# Mutating an antibody against a DUF3022 domain-containing protein

The target, a DUF3022 domain-containing protein: MDDYQYDCASAEFGELARVICDLFPEQTRFAERADEAGRLLSVHWLAMRFGATPRKTTLDVRFTSAALRRYLALKPMQRARSHAVLRAYVEATLGSLEERHAAGETVPRETTLELGDEFA

The starting Fv, numbered sequentially along each chain: VH: EVQLVESGGGLVQPGGSLKLSCAASGFTFSDYNMNWVRQAPGKGLEWVARIRVKSYNYDTYYADSVKDRFTISRDDSKNTAYLQMNNLKTEDTAVYYCARSPADSIYSMDYWGQGTLVTVSS VL: QTVVTQEPSLTVSPGGTVTLTCGSSTGAVGLLYTANWVQQKPGQAPRGLIGSTSNRLSGTPARFSGSLLGGKAALTLSGVQPEDEAEYYCLLSRGSSGVFGGGTKLTVL

Computed backbone of the complex, before any changes:
């Protein structure tokens, strides 16, 4: 257990959240969501901004149905590559947001990262 | 009035053990995380340990420098937090403060106690 | 190993404005960091001033404000009073890891 909030119906999405949780501030909330496009892991945190008030910010990590199905079929010992891919893509996405913020760009309230064949 | 009172400090030889207590009053103790932060003589603050509230399963966290030697605990019925310190080293010499933080903001340590001195010396 | 860096000392005149900064060895402090500020007057226990980077904690005077500035966390004191002479510690966190800075001694002359 750690300093984060989890609202994940499935154990697998809870596990996926834990792969990336330390990339986010304390009290970041991780929620399993579903919509017409499939299932996603929503990450919600309060983002501090230069010269502005803090803002609730969301990163949605969307898994293509095919990739998620392949991931769920893997045995736990086989999931390490998928976890590394998830973490690397989230790190890159957050790094891009940080660079844009440092350059004076407006940070979007919502960002979507879609993971397909690269994930599983 | 929010009050935190540490006790149990003293002089101990290297390899020894001490148990610190932090008695709380003036607030609903069970709603707050409890933290231990230490300050070596003439030095800055160093966070040591945290124990979460019941709704976070009383989860515990430790600085790497004390992991496996120190154990934080709490007793909500006694409004008291504890720090069991084992295998003490001279670098553990410090004033030990307890501090509360809200359940949902673990680093917002608003109220601190006055501290208890632990001296580890041959 | 994360190192959190603060100015060792700063001086300000009563009524003046001063900004204390808090930087991380792991990179620019930005969207994924929080900063907490703690005041310790000589011979006294610490007290929390600012949580969650900009939230004034109970009893913190309005002259204290927290923000991000130039890739660092910042504590700004506007209209400094003699009683603000103290050491100020930044607790900077990213993820579940929080580290105190070395502290800034603020002298009010």

Binding has not been measured; every structure and outcome here is a computed prediction.

## 1. VH D104N and VL S52D

VH Asp104 grazes target Gln27, and VL Ser52 has no lasting target contact. What happens when one site loses a negative charge and the other gains one?

The mutant comes out behind the starting design in the prediction. It cannot be placed reliably on the target, so contacts offer no explanation. The start remains the running best.

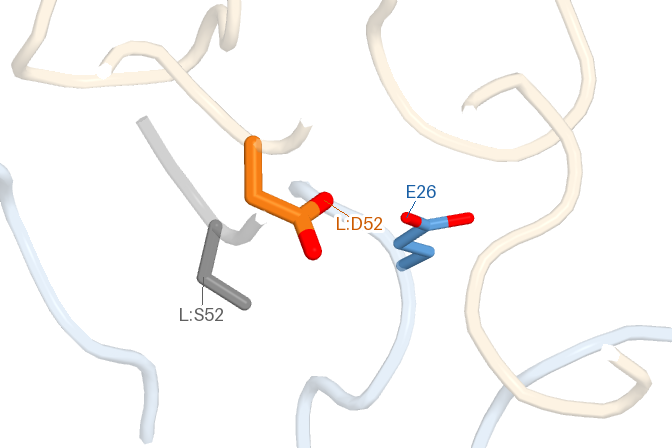
VL S52D with target Glu26, the old side chain in gray, the new in orange and the target in blue. Throughout, dashed lines are the polar contacts of just the one model drawn; the text goes by what most predictions agree on, which may be fewer bonds.

## 2. VL G30T, Y33F and S96R

VL Gly30, Tyr33 and Ser96 only brush target Met48, Glu98 and Tyr4, respectively. What do threonine, phenylalanine and arginine make of these sites?

This mutant comes out far ahead in the prediction, and all three mutations carry forward. In a shifted pose, VL Arg96 forms a salt bridge with target Asp7, rests against Asp22, Pro25 and Glu26, and hydrogen-bonds to the backbone of Asp22, Phe24 and Pro25. VL Thr30 meets target Phe50 and Glu98 and hydrogen-bonds to His101, while VL Phe33 makes little contact. The arginine looks well suited to its acidic surroundings, but its share of the gain is not isolated.

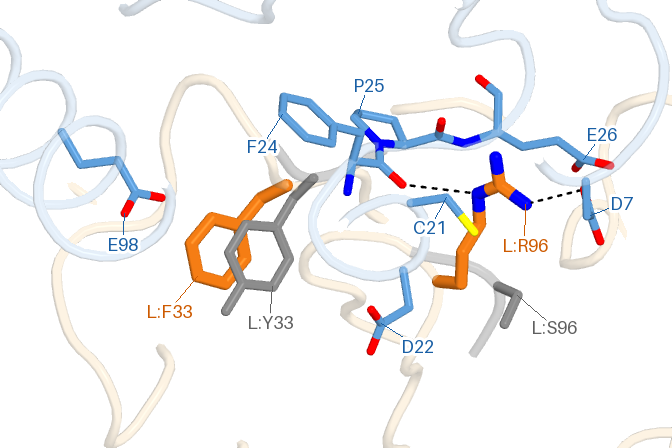
VL S96R and Y33F with target Asp7, Asp22, Phe24, Pro25, Glu26 and Glu98.

## 3. VL G95V

VL Gly95 lightly touches the target from Asp22 to Pro25. How does valine fare here?

It comes out far behind in the prediction, with no dependable pose. A side chain that branches next to the backbone may crowd this stretch or distort the binder's loop.

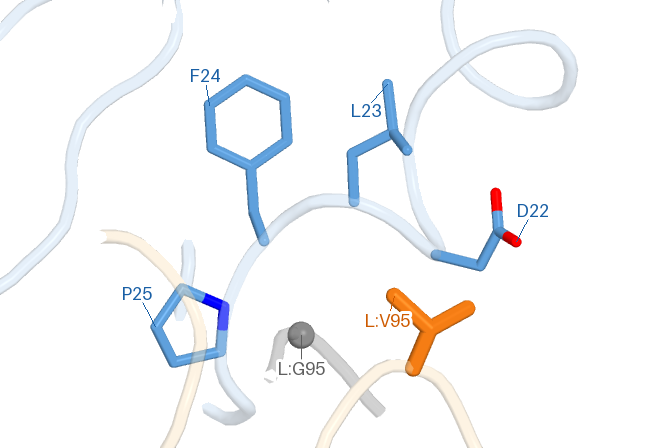
VL G95V, laid onto the earlier pose, with target Asp22 to Pro25.

## 4. VH Y56W and VL T53I

VH Tyr56 has no steady target partner, while VL Thr53 lies against target Met48. Do larger, more hydrophobic side chains help?

In the prediction, the pair comes out behind. VH Trp56 reaches target Asp2 through Gln5, and VL Ile53 keeps the Met48 contact. But the pose shifts, and VL Arg96 loses its hydrogen bonds to target Phe24 and Pro25, which may outweigh the added packing.

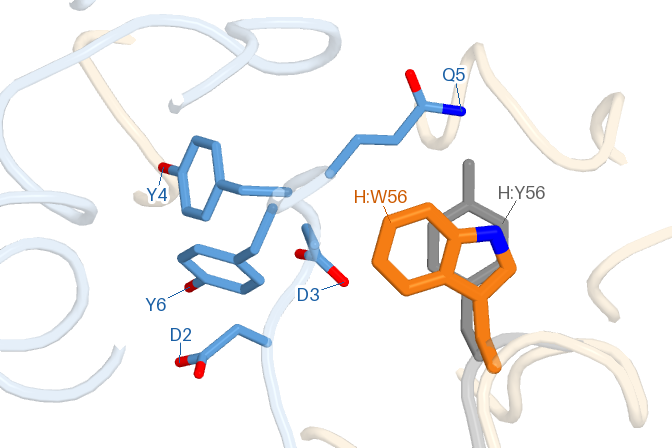
VH Y56W with target Asp2 to Tyr6.

## 5. VL G95I

VL Gly95 still skims target Asp22 to Pro25. What about isoleucine?

This mutant comes out far behind in the prediction and cannot be positioned with confidence. Isoleucine shares valine's branched beta carbon, so the same shape problem is plausible.

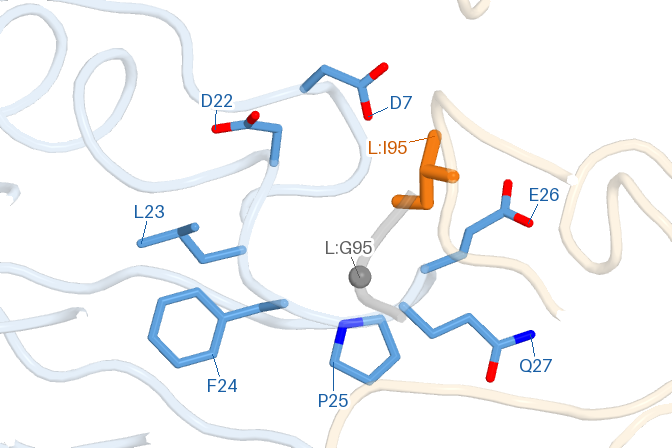
VL G95I, laid onto the earlier pose, with target Asp7 and Asp22 to Gln27.

## 6. VL L31P

VL Leu31 sits against target Leu97, Glu98, His101 and Val107, and its backbone hydrogen-bonds to Trp45 and Met48. Does a rigid proline suit this spot?

Proline comes out far behind in the prediction, leaving the pose uncertain. Its ring restricts the backbone, removes the amide hydrogen and has less reach than leucine, any of which could disrupt these contacts.

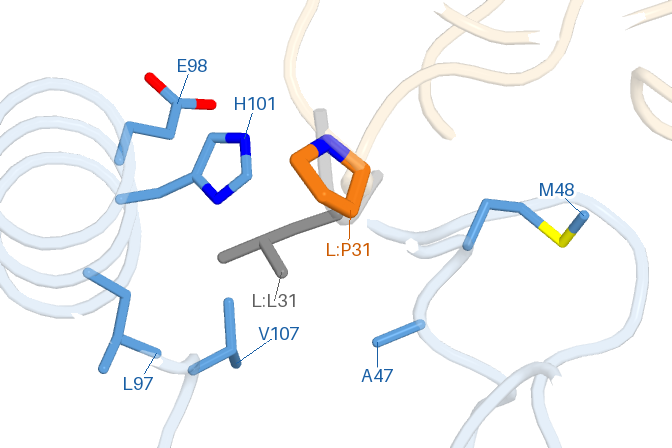
VL L31P with target Met48, Leu97, Glu98, His101 and Val107.

## 7. VH Y56Q

VH Tyr56 makes no consistent contact with the target. What does a flexible, polar glutamine change?

The mutant comes out about level in the prediction, so tyrosine stays. VH Gln56 hydrogen-bonds to target Asp7, perhaps merely replacing bonds that both would make with water.

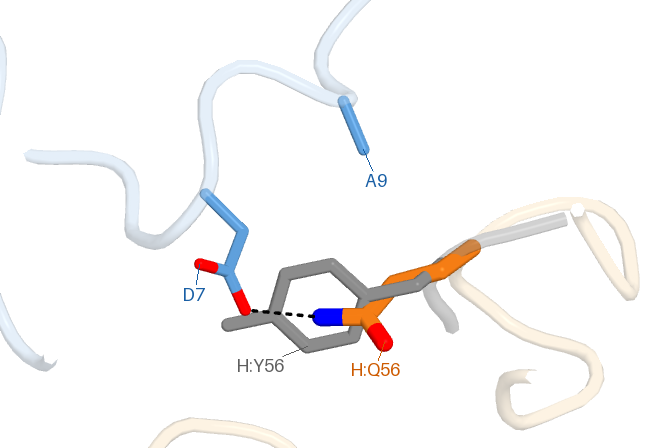
VH Y56Q with target Asp7 and Ala9, the old binder laid onto the new pose.

## 8. VH I106K

VH Ile106 packs against target Glu26 and hydrogen-bonds to it through the binder's backbone. Would that glutamate prefer a lysine neighbor?

Lysine comes out behind in the prediction. The backbone bond survives, but the packing goes and no salt bridge to Glu26 replaces it. The pose also shifts, costing hydrogen bonds from VL Leu31 and Arg96. Isoleucine's packing probably helps hold the binder in position.

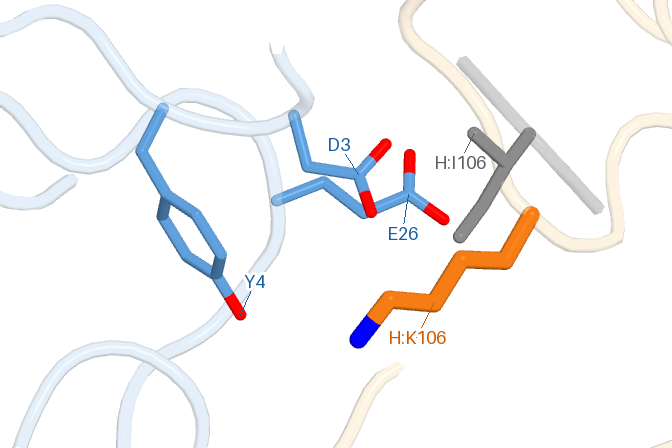
VH I106K with target Asp3, Tyr4 and Glu26.

## 9. VL R96T

VL Arg96 pairs with target Asp7 and contacts Asp22 and Phe24 through Glu26. Can a small polar residue serve instead?

With threonine, the design comes out far behind in the prediction, and no reliable pose emerges. The likely reason is the loss of arginine's reach and charge.

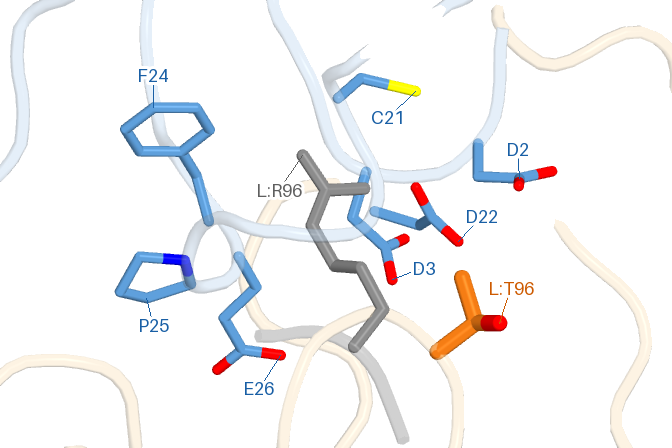
VL R96T with target Asp22, Phe24, Pro25 and Glu26.

## 10. VL L31Y and R94H

VL Leu31 packs among target Leu97, Glu98, His101 and Val107, while VL Arg94 forms a salt bridge with Glu98. What if both become rings?

Together they come out far behind in the prediction. VL Tyr31 adds packing against target Trp45 and Ala47 but loses the backbone bonds to Trp45 and Met48. VL His94 touches and hydrogen-bonds to target Glu98 without a salt bridge. The lost charge pair or a partly buried tyrosine hydroxyl could be responsible; this mutant cannot separate them.

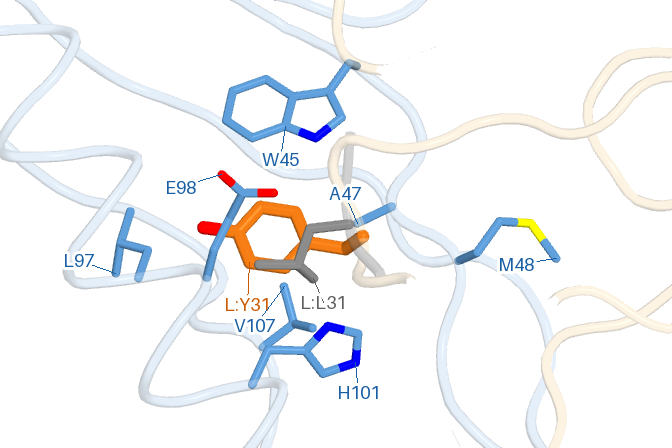
VL L31Y with target Trp45, Ala47, Leu97, His101 and Val107.

## 11. VL R96S

VL Arg96 links target Asp7 with the backbone around Phe24. With VL Thr30 and Phe33 in place, is the original serine enough?

The reversion comes out far behind in the prediction, without a trustworthy pose. Because only one residue changes, it shows that the running best depends on this arginine, probably for its long, charged, hydrogen-bonding side chain.

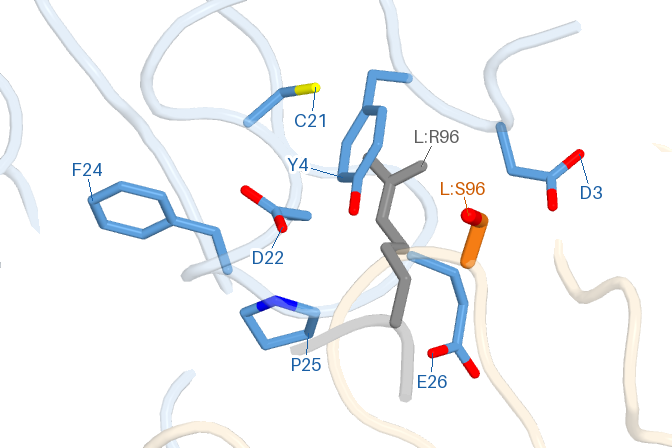
VL R96S with target Tyr4, Asp22, Phe24, Pro25 and Glu26.

## 12. VL L31F

VL Leu31 touches target Leu97, Glu98, His101 and Val107, with backbone bonds to Trp45 and Met48. How does phenylalanine compare?

It comes out ahead in the prediction and joins the running best. The pose shifts, and VL Phe31 keeps leucine's packing partners while adding target Trp45, Ala47 and Leu94. Its backbone now bonds to His101 instead. A large nonpolar ring seems to fill this mostly hydrophobic pocket better, suggesting that ring size was not the trouble in mutant 10.

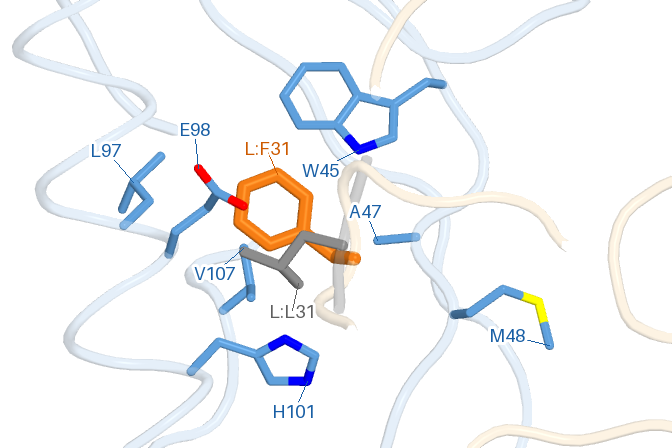
VL L31F with target Trp45, Ala47, Leu97, His101 and Val107.

## 13. VH D104R and VL G95R

VH Asp104 rests on target Gln27, and VL Gly95 grazes target Asp22 to Phe24. What do two arginines do?

In the prediction this mutant comes out ahead, and both mutations are kept. VH Arg104 forms a salt bridge with target Asp7 and hydrogen-bonds to the Thr28 backbone. VL Arg95 lies against target Leu23 and pairs with Glu91. These gains apparently outweigh repulsion from nearby target Arg29 and Arg87, though neither mutation is tested alone. Arginine's unbranched beta carbon may explain why VL position 95 tolerates it.

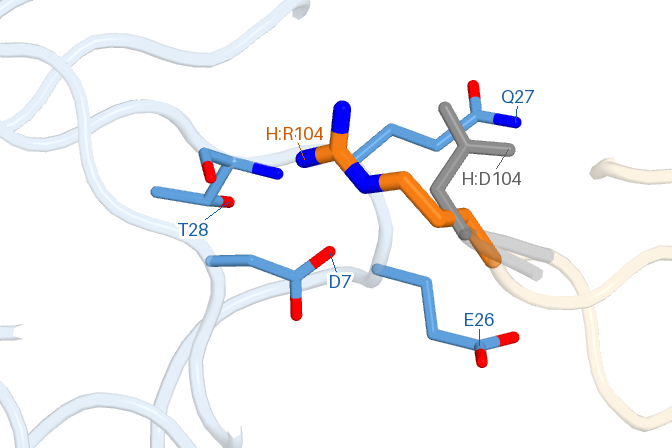
VH D104R with target Asp7, Glu26, Gln27 and Thr28.

## 14. VH R104K, VL F31L and VL R95G

VH Arg104 and VL Arg95 pair with target Asp7 and Glu91, and VL Phe31 fills the pocket by target Trp45. How does a lysine combined with two reversions fare?

The combination comes out far behind in the prediction. The pose shifts, VH Lys104 only brushes target Glu26 and Gln27, both salt bridges vanish, and VL Leu31 contacts less of the pocket. Each loss may contribute.

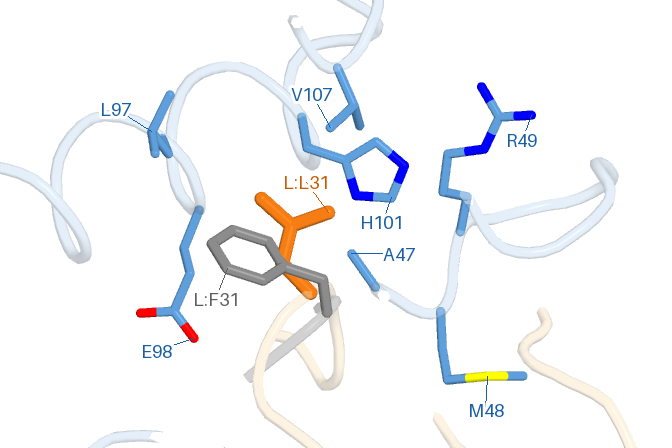
VL F31L with target Ala47, Leu97, Glu98, His101 and Val107.

## 15. VH S55M, VL F31V and VL L32M

VH Ser55 grazes target Ala9, VL Phe31 occupies the pocket, and VL Leu32 meets target Leu94 and Glu98. What comes of redistributing the hydrophobic bulk?

Against the running best, the mutant comes out far behind in the prediction. VL Met32 adds target Phe24 and Trp45, but VL Val31 no longer packs against Trp45, Leu94, Leu97 or Glu98, and VH Met55 finds no stable partner. An underfilled pocket and the shifted pose are plausible causes, though no single mutation can be blamed.

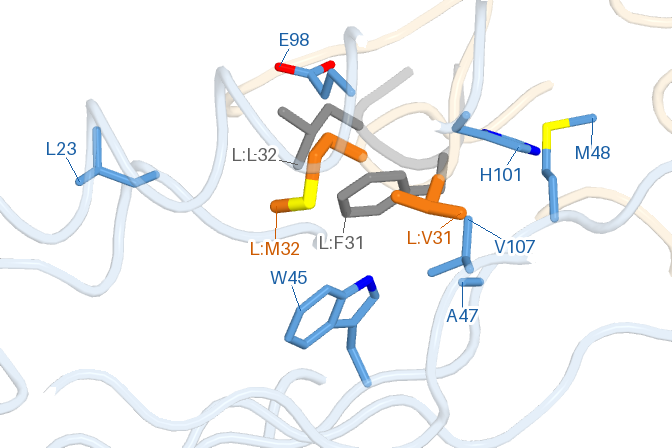
VL F31V and L32M with target Trp45, Ala47, Glu98, His101 and Val107.

## What this target wants

The best design overall is mutant 13, far ahead of the start in the prediction. It carries VH D104R and VL G30T, L31F, Y33F, G95R and S96R.

Its sequence: VH: EVQLVESGGGLVQPGGSLKLSCAASGFTFSDYNMNWVRQAPGKGLEWVARIRVKSYNYDTYYADSVKDRFTISRDDSKNTAYLQMNNLKTEDTAVYYCARSPARSIYSMDYWGQGTLVTVSS VL: QTVVTQEPSLTVSPGGTVTLTCGSSTGAVTFLFTANWVQQKPGQAPRGLIGSTSNRLSGTPARFSGSLLGGKAALTLSGVQPEDEAEYYCLLSRRRSGVFGGGTKLTVL

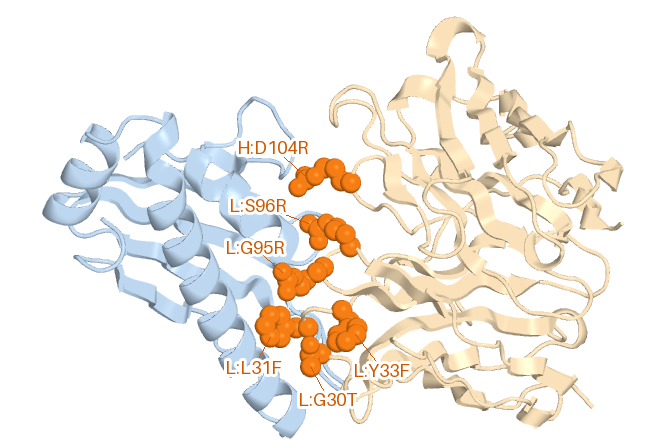
The final complex, with the target pale blue, the binder pale orange and side chains that differ from the start as orange spheres.

The predictions favor an interface carried mostly by VL. Position 31 does best with phenylalanine in the pocket lined by target Trp45, Ala47, Leu94, Leu97, His101 and Val107, flanked by VL Thr30 and Leu32. They also favor arginines at the target's acidic sites: VL Arg94 at Glu98, VL Arg95 at Glu91, VH Arg104 at Asp7, and VL Arg96 along Asp22 to Glu26. Of these, only Arg96 is tested alone. At VH position 106, isoleucine against target Glu26 is preferred to lysine.

The predictions disfavor proline at VL 31, beta-branched residues at VL 95, short polar residues at VL 96, and peripheral contacts gained at the expense of central ones.